# Changing a nanobody against a Rap1a immunity protein domain

The surface in question is a stretch of helices and neighbouring loops, running out to the C-terminal tail, on a Rap1a immunity protein domain-containing protein from Granulicella tundricola. The binder is a nanobody. All structures and binding effects here are computed, and none is measured.

Target sequence: MAQTSGLGLYQSCQLTTKPENSLSENDHLRYVTCVVFVTAITMGYEMGTKTRCVAAGTTNTQLGIIVYKYLDDHPEMLNLDPGTLTIRAVRQAFPCPVKH

Starting nanobody: QVKLEESGGGLVQAGGSLRLSCAASGSISSLDMMGWFRQAPGKEREFVADIFWSSGSAYYADSVKGRFTIYRDNYKNTVYLQMNSLKPEDTAVYYCNALLVSLFRDYWGQGTQVTVSS

Folding the sequences together gives this model.
């Protein structure tokens, strides 16, 4: 499922704050949509920019929580692009050193 | 290739102001976001401010809110950082960053030194 807005990302990533075994089947699909999206964007960013943002062992759920908390703190941005919002959230949570 | 040219750094007394500029050139047709980061000696690079290119929506680190203003000139492909009420803790090398999300590429300037004396 594609993420078309920050609002969609916000709603799906909210589910990462809940125990996975407590989710309905529909909510679990939304949970998966969040973690797949934020992981793919973050990996693409790190590969494309030759940076190392996310420490080894950071879980996909943790990335979802990071993105959710950023969006929850910035409701005025929920109409903006979810990929760019994901990257902004990651860059604020991690130092992202550039490797050259 | 995208090239970023920064200017406007320098030495200023506490309470003073500076304006940083960063002009982007080259293959910039799909620019998504520009911003500023800074790095003080012995510290990790930290976020200062960024701006979504299409909307002009700006975001600021808590440490600079109310003192710094980021804005853009779409015609000149230039981002500015107006820095007011400067403090010695603002002393750092300031780096311009441009992000092309669809290509997962970013570009950095060479950095411009800002030094705030007490």
């Amino acid at each position: 499922m594609a993420q078309t807005s920050g609002l969609g990302l916000y709603q799906s990533c909210q589910l990462t704050t809940k125990p996975e075994n407590s989710l309905s089947e529909n909510d679990h699909l939304r949970y998966v949509t969040c973690v797949v999206f934020v992981t793919a964007i973050t990996m693409g960013y790190e590969m494309g920019t030759k940076t190392r943002c996310v420490a080894a062992g950071t879980t996909n759920t943790q990335l979802g929580i990071i993105v959710y908390k950023y969006l929850d703190d910035h409701p005025e941005m929920l109409n903006l692009d979810p990929g760019t919002l994901t990257i902004r959230a990651v860059r604020q949570a991690f130092p992202c050193p550039v490797k050259h | 290739q995208v090239k970023l040219e920064e200017s406007g750094g320098g030495l200023v007394q506490a309470g003073g102001s500076l304006r940083l500029s960063c002009a982007a050139s080259g293959s910039i047709s799909s620019l998504d976001m520009m911003g500023w980061f800074r790095q003080a000696p012995g510290k990790e690079r930290e976020f200062v401010a960024d701006i979504f290119w299409s909307s002009g929506s700006a975001y600021y680190a808590d440490s600079v809110k109310g003192r710094f203003t980021i804005y853009r000139d779409n015609y000149k492909n230039t981002v500015y950082l107006q820095m007011n009420s400067l403090k010695p803790e603002d002393t750092a090398v300031y780096y311009c960053n441009a992000l092309l999300v669809s290509l997962f590429r970013d570009y950095w300037g060479q950095g411009t030194q800002v030094t705030v004396s007490s």

Residues are numbered sequentially along each chain, without an antibody scheme. Each design makes one change to the working design, the best so far, and is compared with it. At first that is the starting nanobody, which has no reliable modelled position on the target.

## D106N

Does D106N, in the binder's CDR3, strengthen or weaken the complex?

Result: It is predicted to weaken it.

Asparagine keeps roughly the shape of aspartate but drops its negative charge. Neither version docks reliably, so contacts cannot explain the loss. Asp106 stays.

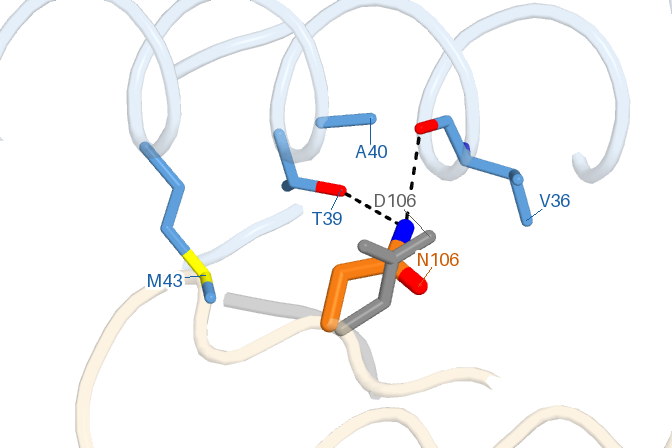
D106N with the old binder laid onto the new pose, showing the old side chain in gray, the new in orange, and target Val36, Thr39, Ala40 and Met43 in blue. Each close-up shows one of several predicted models, with close polar atoms joined by dashes; the text counts only contacts that most of the models share.

## D50G

Would you regret ordering D50G, in CDR2?

Result: Probably, as predicted binding gets worse.

Glycine removes the acidic side chain altogether and makes the backbone more flexible. The binder's placement is uncertain before and after, so no particular contact can be blamed.

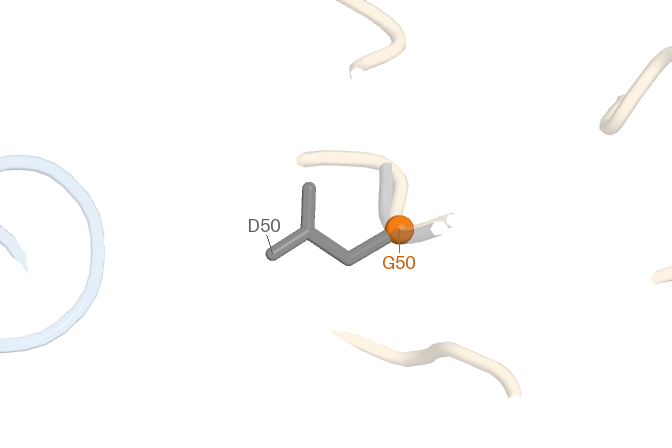
D50G with the old binder laid onto the new pose and no target residue near enough to draw.

## D50F

Can you order D50F without worrying about losing binding?

Result: No, binding is expected to drop.

The same CDR2 position now holds a large aromatic ring, again without a trustworthy pose. Both replacements remove the charge, a hint that it matters. Asp50 stays.

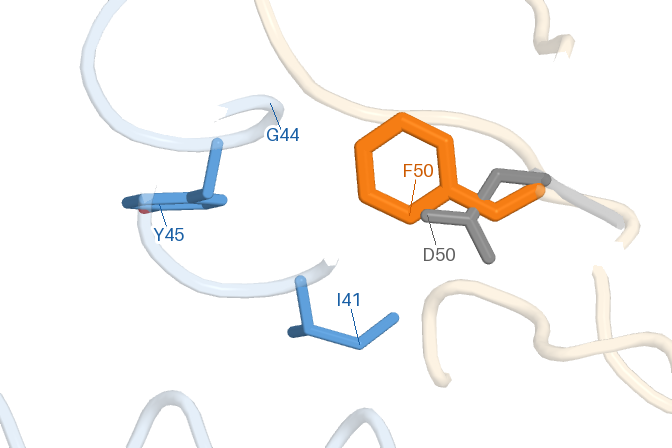
D50F with the old binder laid onto the new pose, near target Ile41, Gly44 and Tyr45.

## L103G

What do you predict L103G, in CDR3, does to complex formation?

Result: Complex formation is predicted to be disfavoured.

The loop loses a hydrophobic side chain and gains freedom of movement. Either could be costly, but there are no dependable contacts to settle it. Leu103 stays.

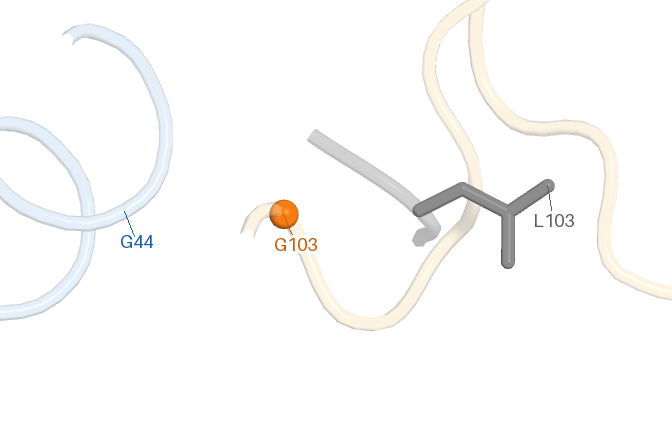
L103G, shown with target Gly44.

## F104M

Is F104M, next along CDR3, worth making?

Result: Probably, yes. A gain in binding is predicted.

With Phe104 the binder has no settled position. With Met104 a pose emerges, and the side chain rests against target Ile41, Gly44 and Tyr45. Glycine leaves a shallow hollow on a helix surface, and a flexible methionine may fit between the larger neighbours more easily than a rigid ring. F104M enters the working design.

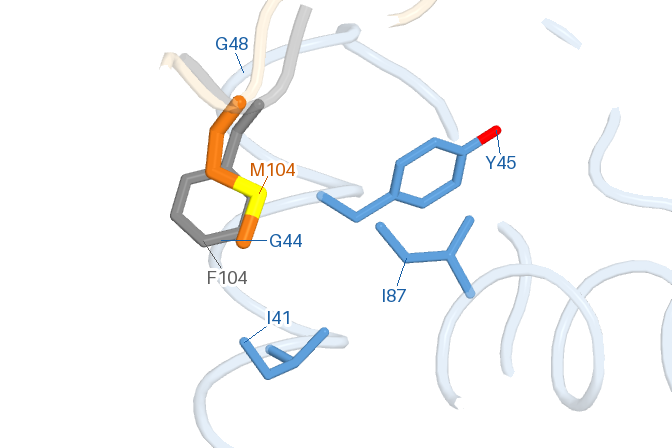
F104M among target Ile41, Gly44, Tyr45, Gly48 and Ile87.

## Y59S

Does Y59S, in CDR2, strengthen binding to the target?

Result: Yes, predicted binding strengthens greatly.

Binder Tyr59 leans against target Arg88 and Gln92. Ser59 still touches Arg88 and forms hydrogen bonds to both, so a small hydroxyl side chain seems to suit these polar partners better than a ring.

The framework gains contacts too. Binder Glu44 forms a salt bridge with target Arg52 and meets target Pro97, while binder Arg45 makes a backbone-to-backbone hydrogen bond with target Val98. The smaller residue may let the whole nanobody seat better. Y59S is carried forward.

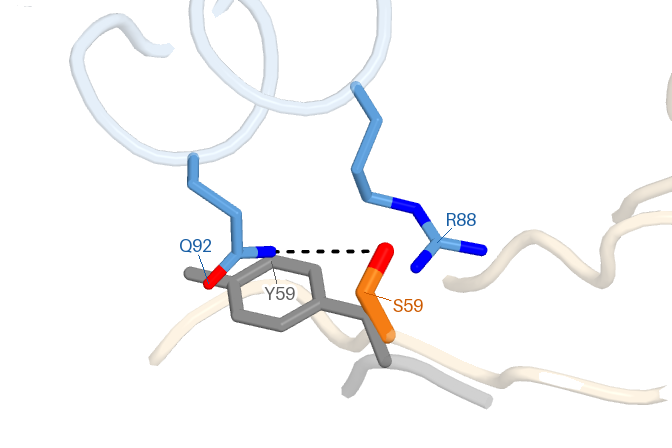
Y59S beside target Arg88 and Gln92.

## D106N revisited

On this working design, does D106N strengthen or weaken the complex?

Result: It is predicted to weaken it sharply.

Binder Asp106 lies against target Thr49, whereas Asn106 moves to Gly48. Binder Asp50 and Trp108 pick up contacts with target Arg91 and Thr49, respectively. However, binder Phe37 and Arg45 lose their contact and backbone bond with target Val98, and the Glu44 salt bridge to target Arg52 breaks. A small change in CDR3 appears to shift the distant framework, and it is rejected.

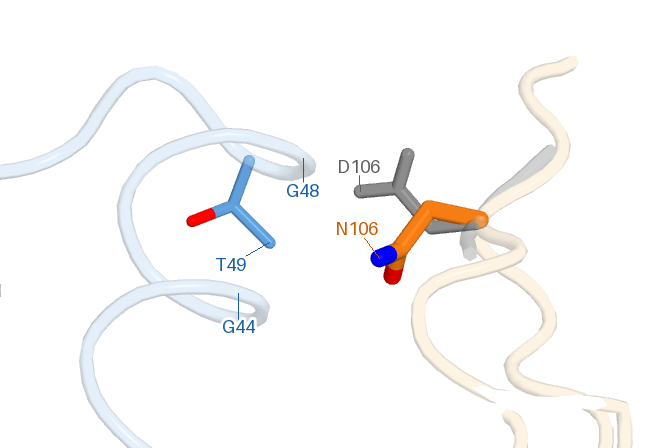
D106N with the old binder laid onto the new pose, near target Gly44, Gly48 and Thr49.

## A58K

Would you regret ordering A58K, in CDR2?

Result: Probably, since binding is predicted to worsen.

Alanine and lysine both only graze target Arg88, while binder Phe37 trades target Val98 for Arg91. Lysine brings a positive charge near an arginine without finding a partner, which may account for the loss. Ala58 stays.

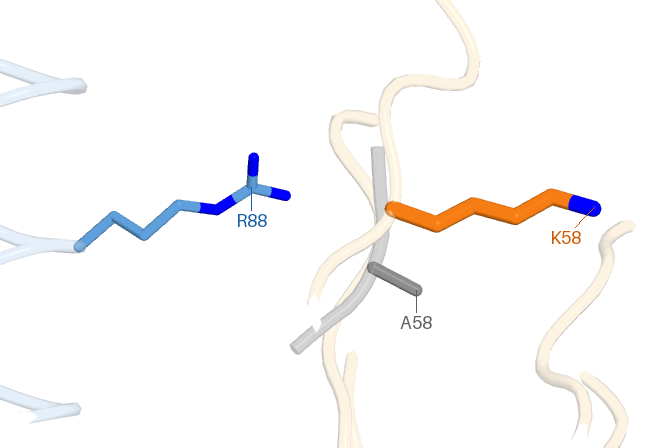
A58K next to target Arg88.

## S59W

Can you order S59W without risking binding?

Result: No, a steep drop is expected.

Tryptophan presses against target Arg88 and Gln92 but loses the hydrogen bonds that Ser59 makes to them. Binder Phe37 and Arg45 also lose their contact and backbone bond with target Val98. Tyrosine and tryptophan both trail serine here, suggesting that bulk at this CDR2 position keeps the framework from settling against the target's tail. Ser59 stays.

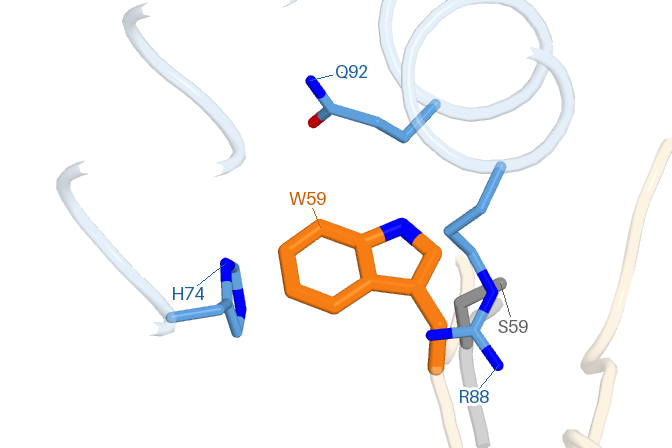
S59W with target His74, Arg88 and Gln92.

## D50L

How do you expect D50L to affect complex formation?

Result: Complex formation is predicted to be strongly disfavoured.

In the working design, binder Asp50 forms salt bridges with target Arg88 and Arg91. Leucine is similarly branched but cannot pair with either charge, and the variant no longer docks reliably. The acid looks like an anchor.

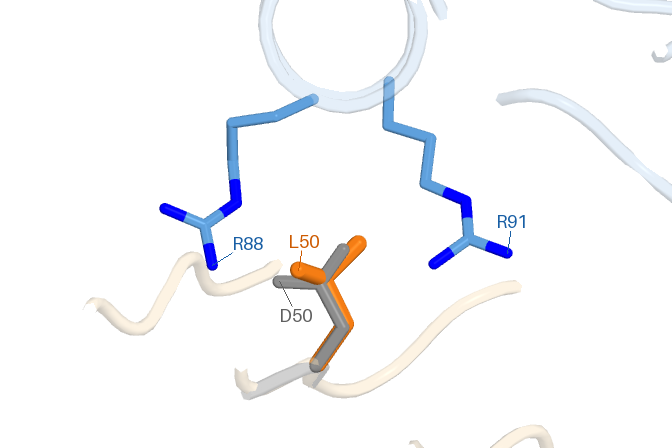
D50L laid onto the earlier design's pose, beside target Arg88 and Arg91.

## D50W

Is D50W worth making?

Result: Probably not, as binding is predicted to fall a long way.

Aromatic rings can stack against arginine, but here the salt bridges to target Arg88 and Arg91 give way to an uncertain pose. Glycine, phenylalanine, leucine and tryptophan span a wide range of sizes and all do worse, which points to the missing negative charge. Asp50 stays.

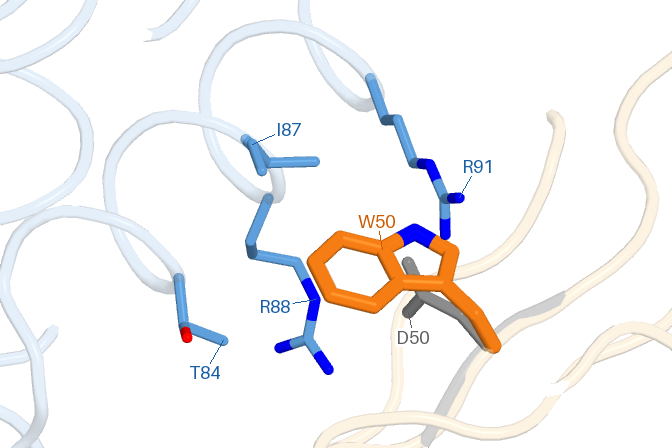
D50W laid onto the earlier design's pose, with target Thr84, Ile87, Arg88 and Arg91.

## D106T

Does D106T strengthen binding to the target?

Result: No, predicted binding gets much weaker.

Threonine is polar but neutral, and it branches close to the backbone. Where binder Asp106 sits against target Thr49, the variant has no dependable placement at all. Polarity alone seems insufficient at this CDR3 position.

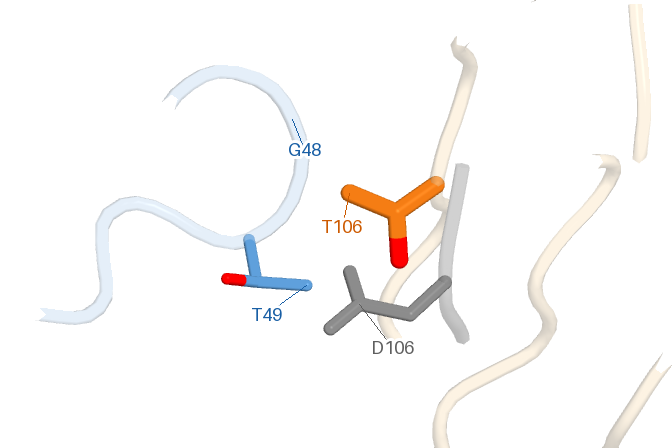
D106T near target Gly48 and Thr49.

## D106L

Does D106L strengthen or weaken the complex?

Result: It is predicted to weaken it greatly.

Leucine offers target Thr49 a hydrophobic neighbour in place of an acid, and again the pose becomes unreliable. The modest contact of binder Asp106 with Thr49 does not explain such sensitivity. Its carboxylate may help shape CDR3, though that is an inference. Asp106 stays.

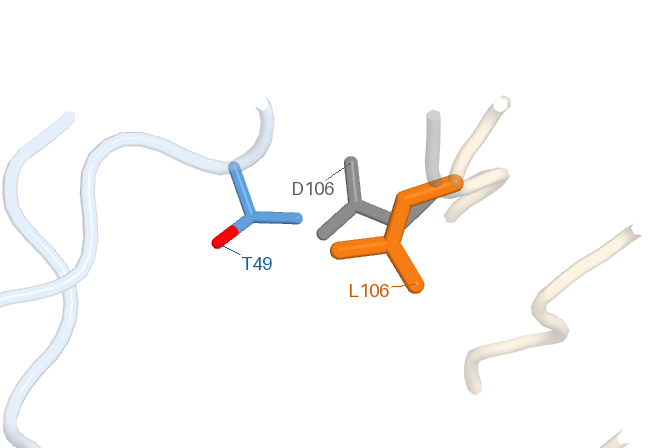
D106L laid onto the earlier design's pose, beside target Thr49.

## V101A

Would you regret ordering V101A, in CDR3?

Result: Probably, because predicted binding gets far worse.

Binder Val101 nestles against target Gly83, Thr84 and Ile87. Alanine lacks its two methyl branches, and the binder loses its well-defined position. Those branches probably fill the space over Gly83 and reach the nonpolar surface of Ile87. Val101 stays.

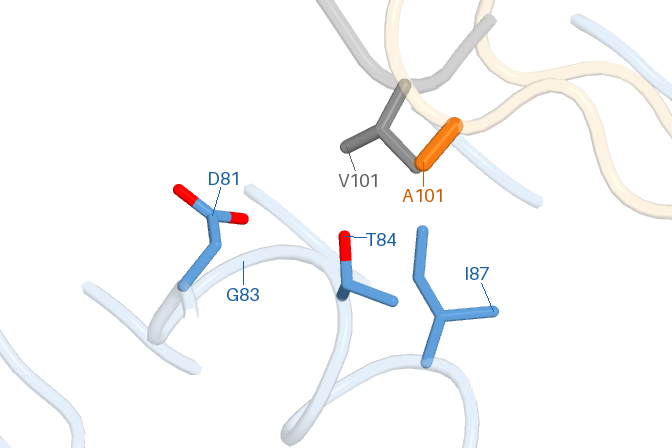
V101A among target Asp81, Gly83, Thr84 and Ile87.

## F52I

Can you order F52I, in CDR2, without worrying about losing binding?

Result: Yes, binding is expected to improve.

Binder Phe52 touches target Leu80, Thr84, Leu85 and Arg88. Ile52 keeps all of these except Leu85. Elsewhere, binder Ser59 loses its hydrogen bond to target Gln92, and binder Val101 parts from target Thr84. These losses do not explain a gain, although a compact hydrophobic side chain may fit with less strain. F52I joins the working design.

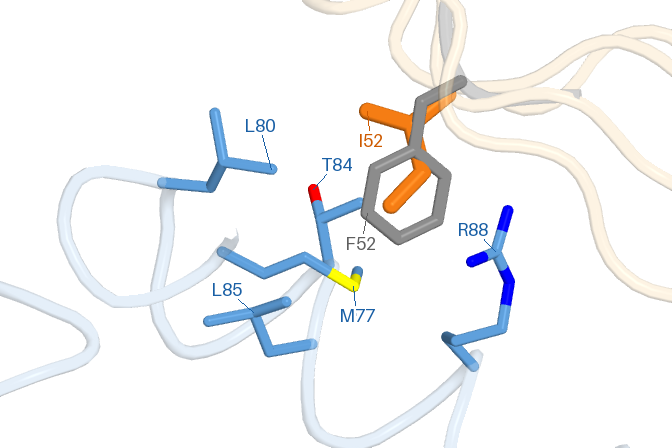
F52I with target Met77, Leu80, Thr84, Leu85 and Arg88.

## D106N once more

With Ile52 in place, what do you predict for D106N?

Result: Complex formation is predicted to be disfavoured.

Binder Asp106 rests on target Thr49, but Asn106 only brushes Gly48 and Thr49. Binder Phe47 gains a backbone bond to target Cys96, while binder Arg45 lets go of target Val98 and binder Tyr60 loses its backbone hydrogen bond to target Gln92. Binder Asp32 also comes close to target Asp81, a like charge. The interface again seems to slip without the carboxylate, so Asp106 stays.

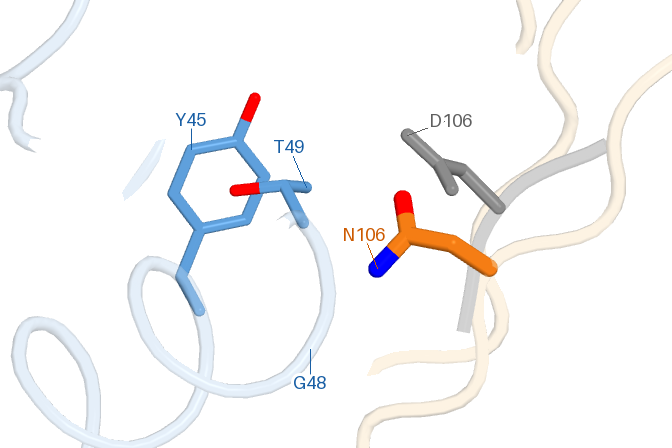
D106N near target Tyr45, Gly48 and Thr49.

## A58K revisited

Is A58K worth making on this working design?

Result: Probably not, as a large fall in binding is predicted.

Like alanine, lysine makes only glancing contact with target Arg88, and it now skims Met77 as well. Binder Val101 loses contact with target Gly83. Repulsion from Arg88 remains plausible, but these small shifts do not account for the size of the drop. Ala58 stays.

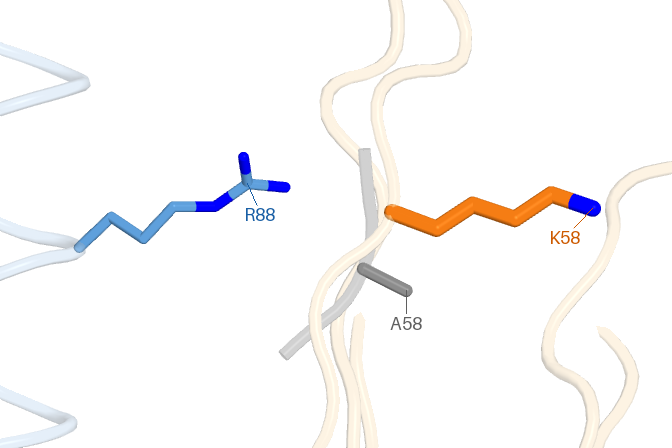
A58K beside target Arg88.

## L99M

Does L99M, in CDR3, strengthen binding to the target?

Result: No, binding is predicted to get weaker.

Binder Leu99 spans target Tyr45 and Ile87. Methionine keeps Tyr45 but trades Ile87 for Thr49. Binder Met104 also loses target Ile87, while binder Val101 regains target Thr84. Branched leucine seems better at keeping CDR3 over the hydrophobic Ile87, so Leu99 stays.

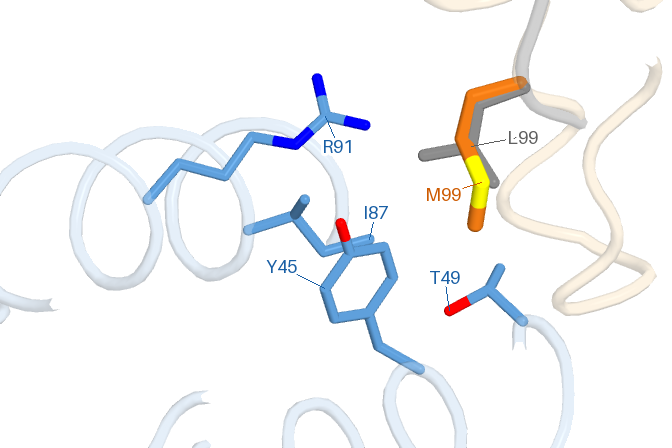
L99M among target Tyr45, Thr49, Ile87 and Arg91.

## The resulting design

The best design overall carries F104M, Y59S and F52I. It is predicted to bind far better than the starting nanobody, with a confidently modelled interface.

Final sequence: QVKLEESGGGLVQAGGSLRLSCAASGSISSLDMMGWFRQAPGKEREFVADIIWSSGSASYADSVKGRFTIYRDNYKNTVYLQMNSLKPEDTAVYYCNALLVSLMRDYWGQGTQVTVSS

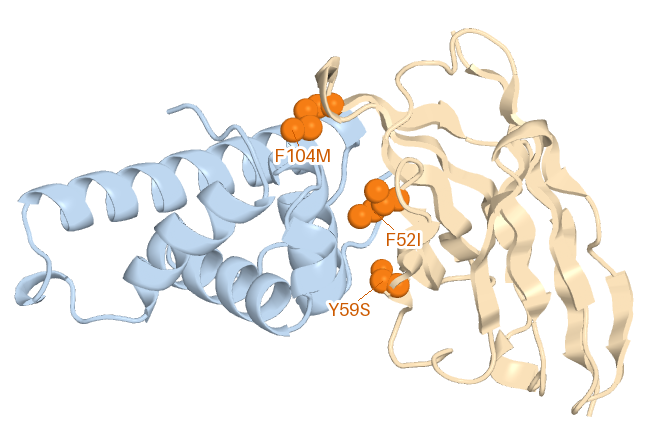
The whole final complex, with the target in pale blue, the binder in pale orange, and side chains that differ from the start as orange spheres.

## What this target wants from a binder

The predictions favor well-fitted aliphatic side chains over the target's Ile41, Gly44, Tyr45, Gly83 and Ile87. Binder CDR3 supplies them with Leu99, Val101 and the flexible Met104. In CDR2, isoleucine is preferred to phenylalanine at position 52, against target Leu80, Thr84 and Arg88.

Around target Arg88 and Arg91, they favor an acid at binder position 50 for salt bridges and a small hydrogen-bonding serine at 59. Aspartate is also preferred at binder position 106, beside target Thr49, for less clear reasons. The binder's framework meets the target's tail through Phe37, Glu44, Arg45 and Trp108. Those positions are untested, but several changes that lower predicted binding also disturb their contacts with target Val98.

The predictions argue against neutral replacements for binder Asp50 or Asp106, large rings at 59, lysine at 58, methionine at 99, and trimming Val101 or Leu103.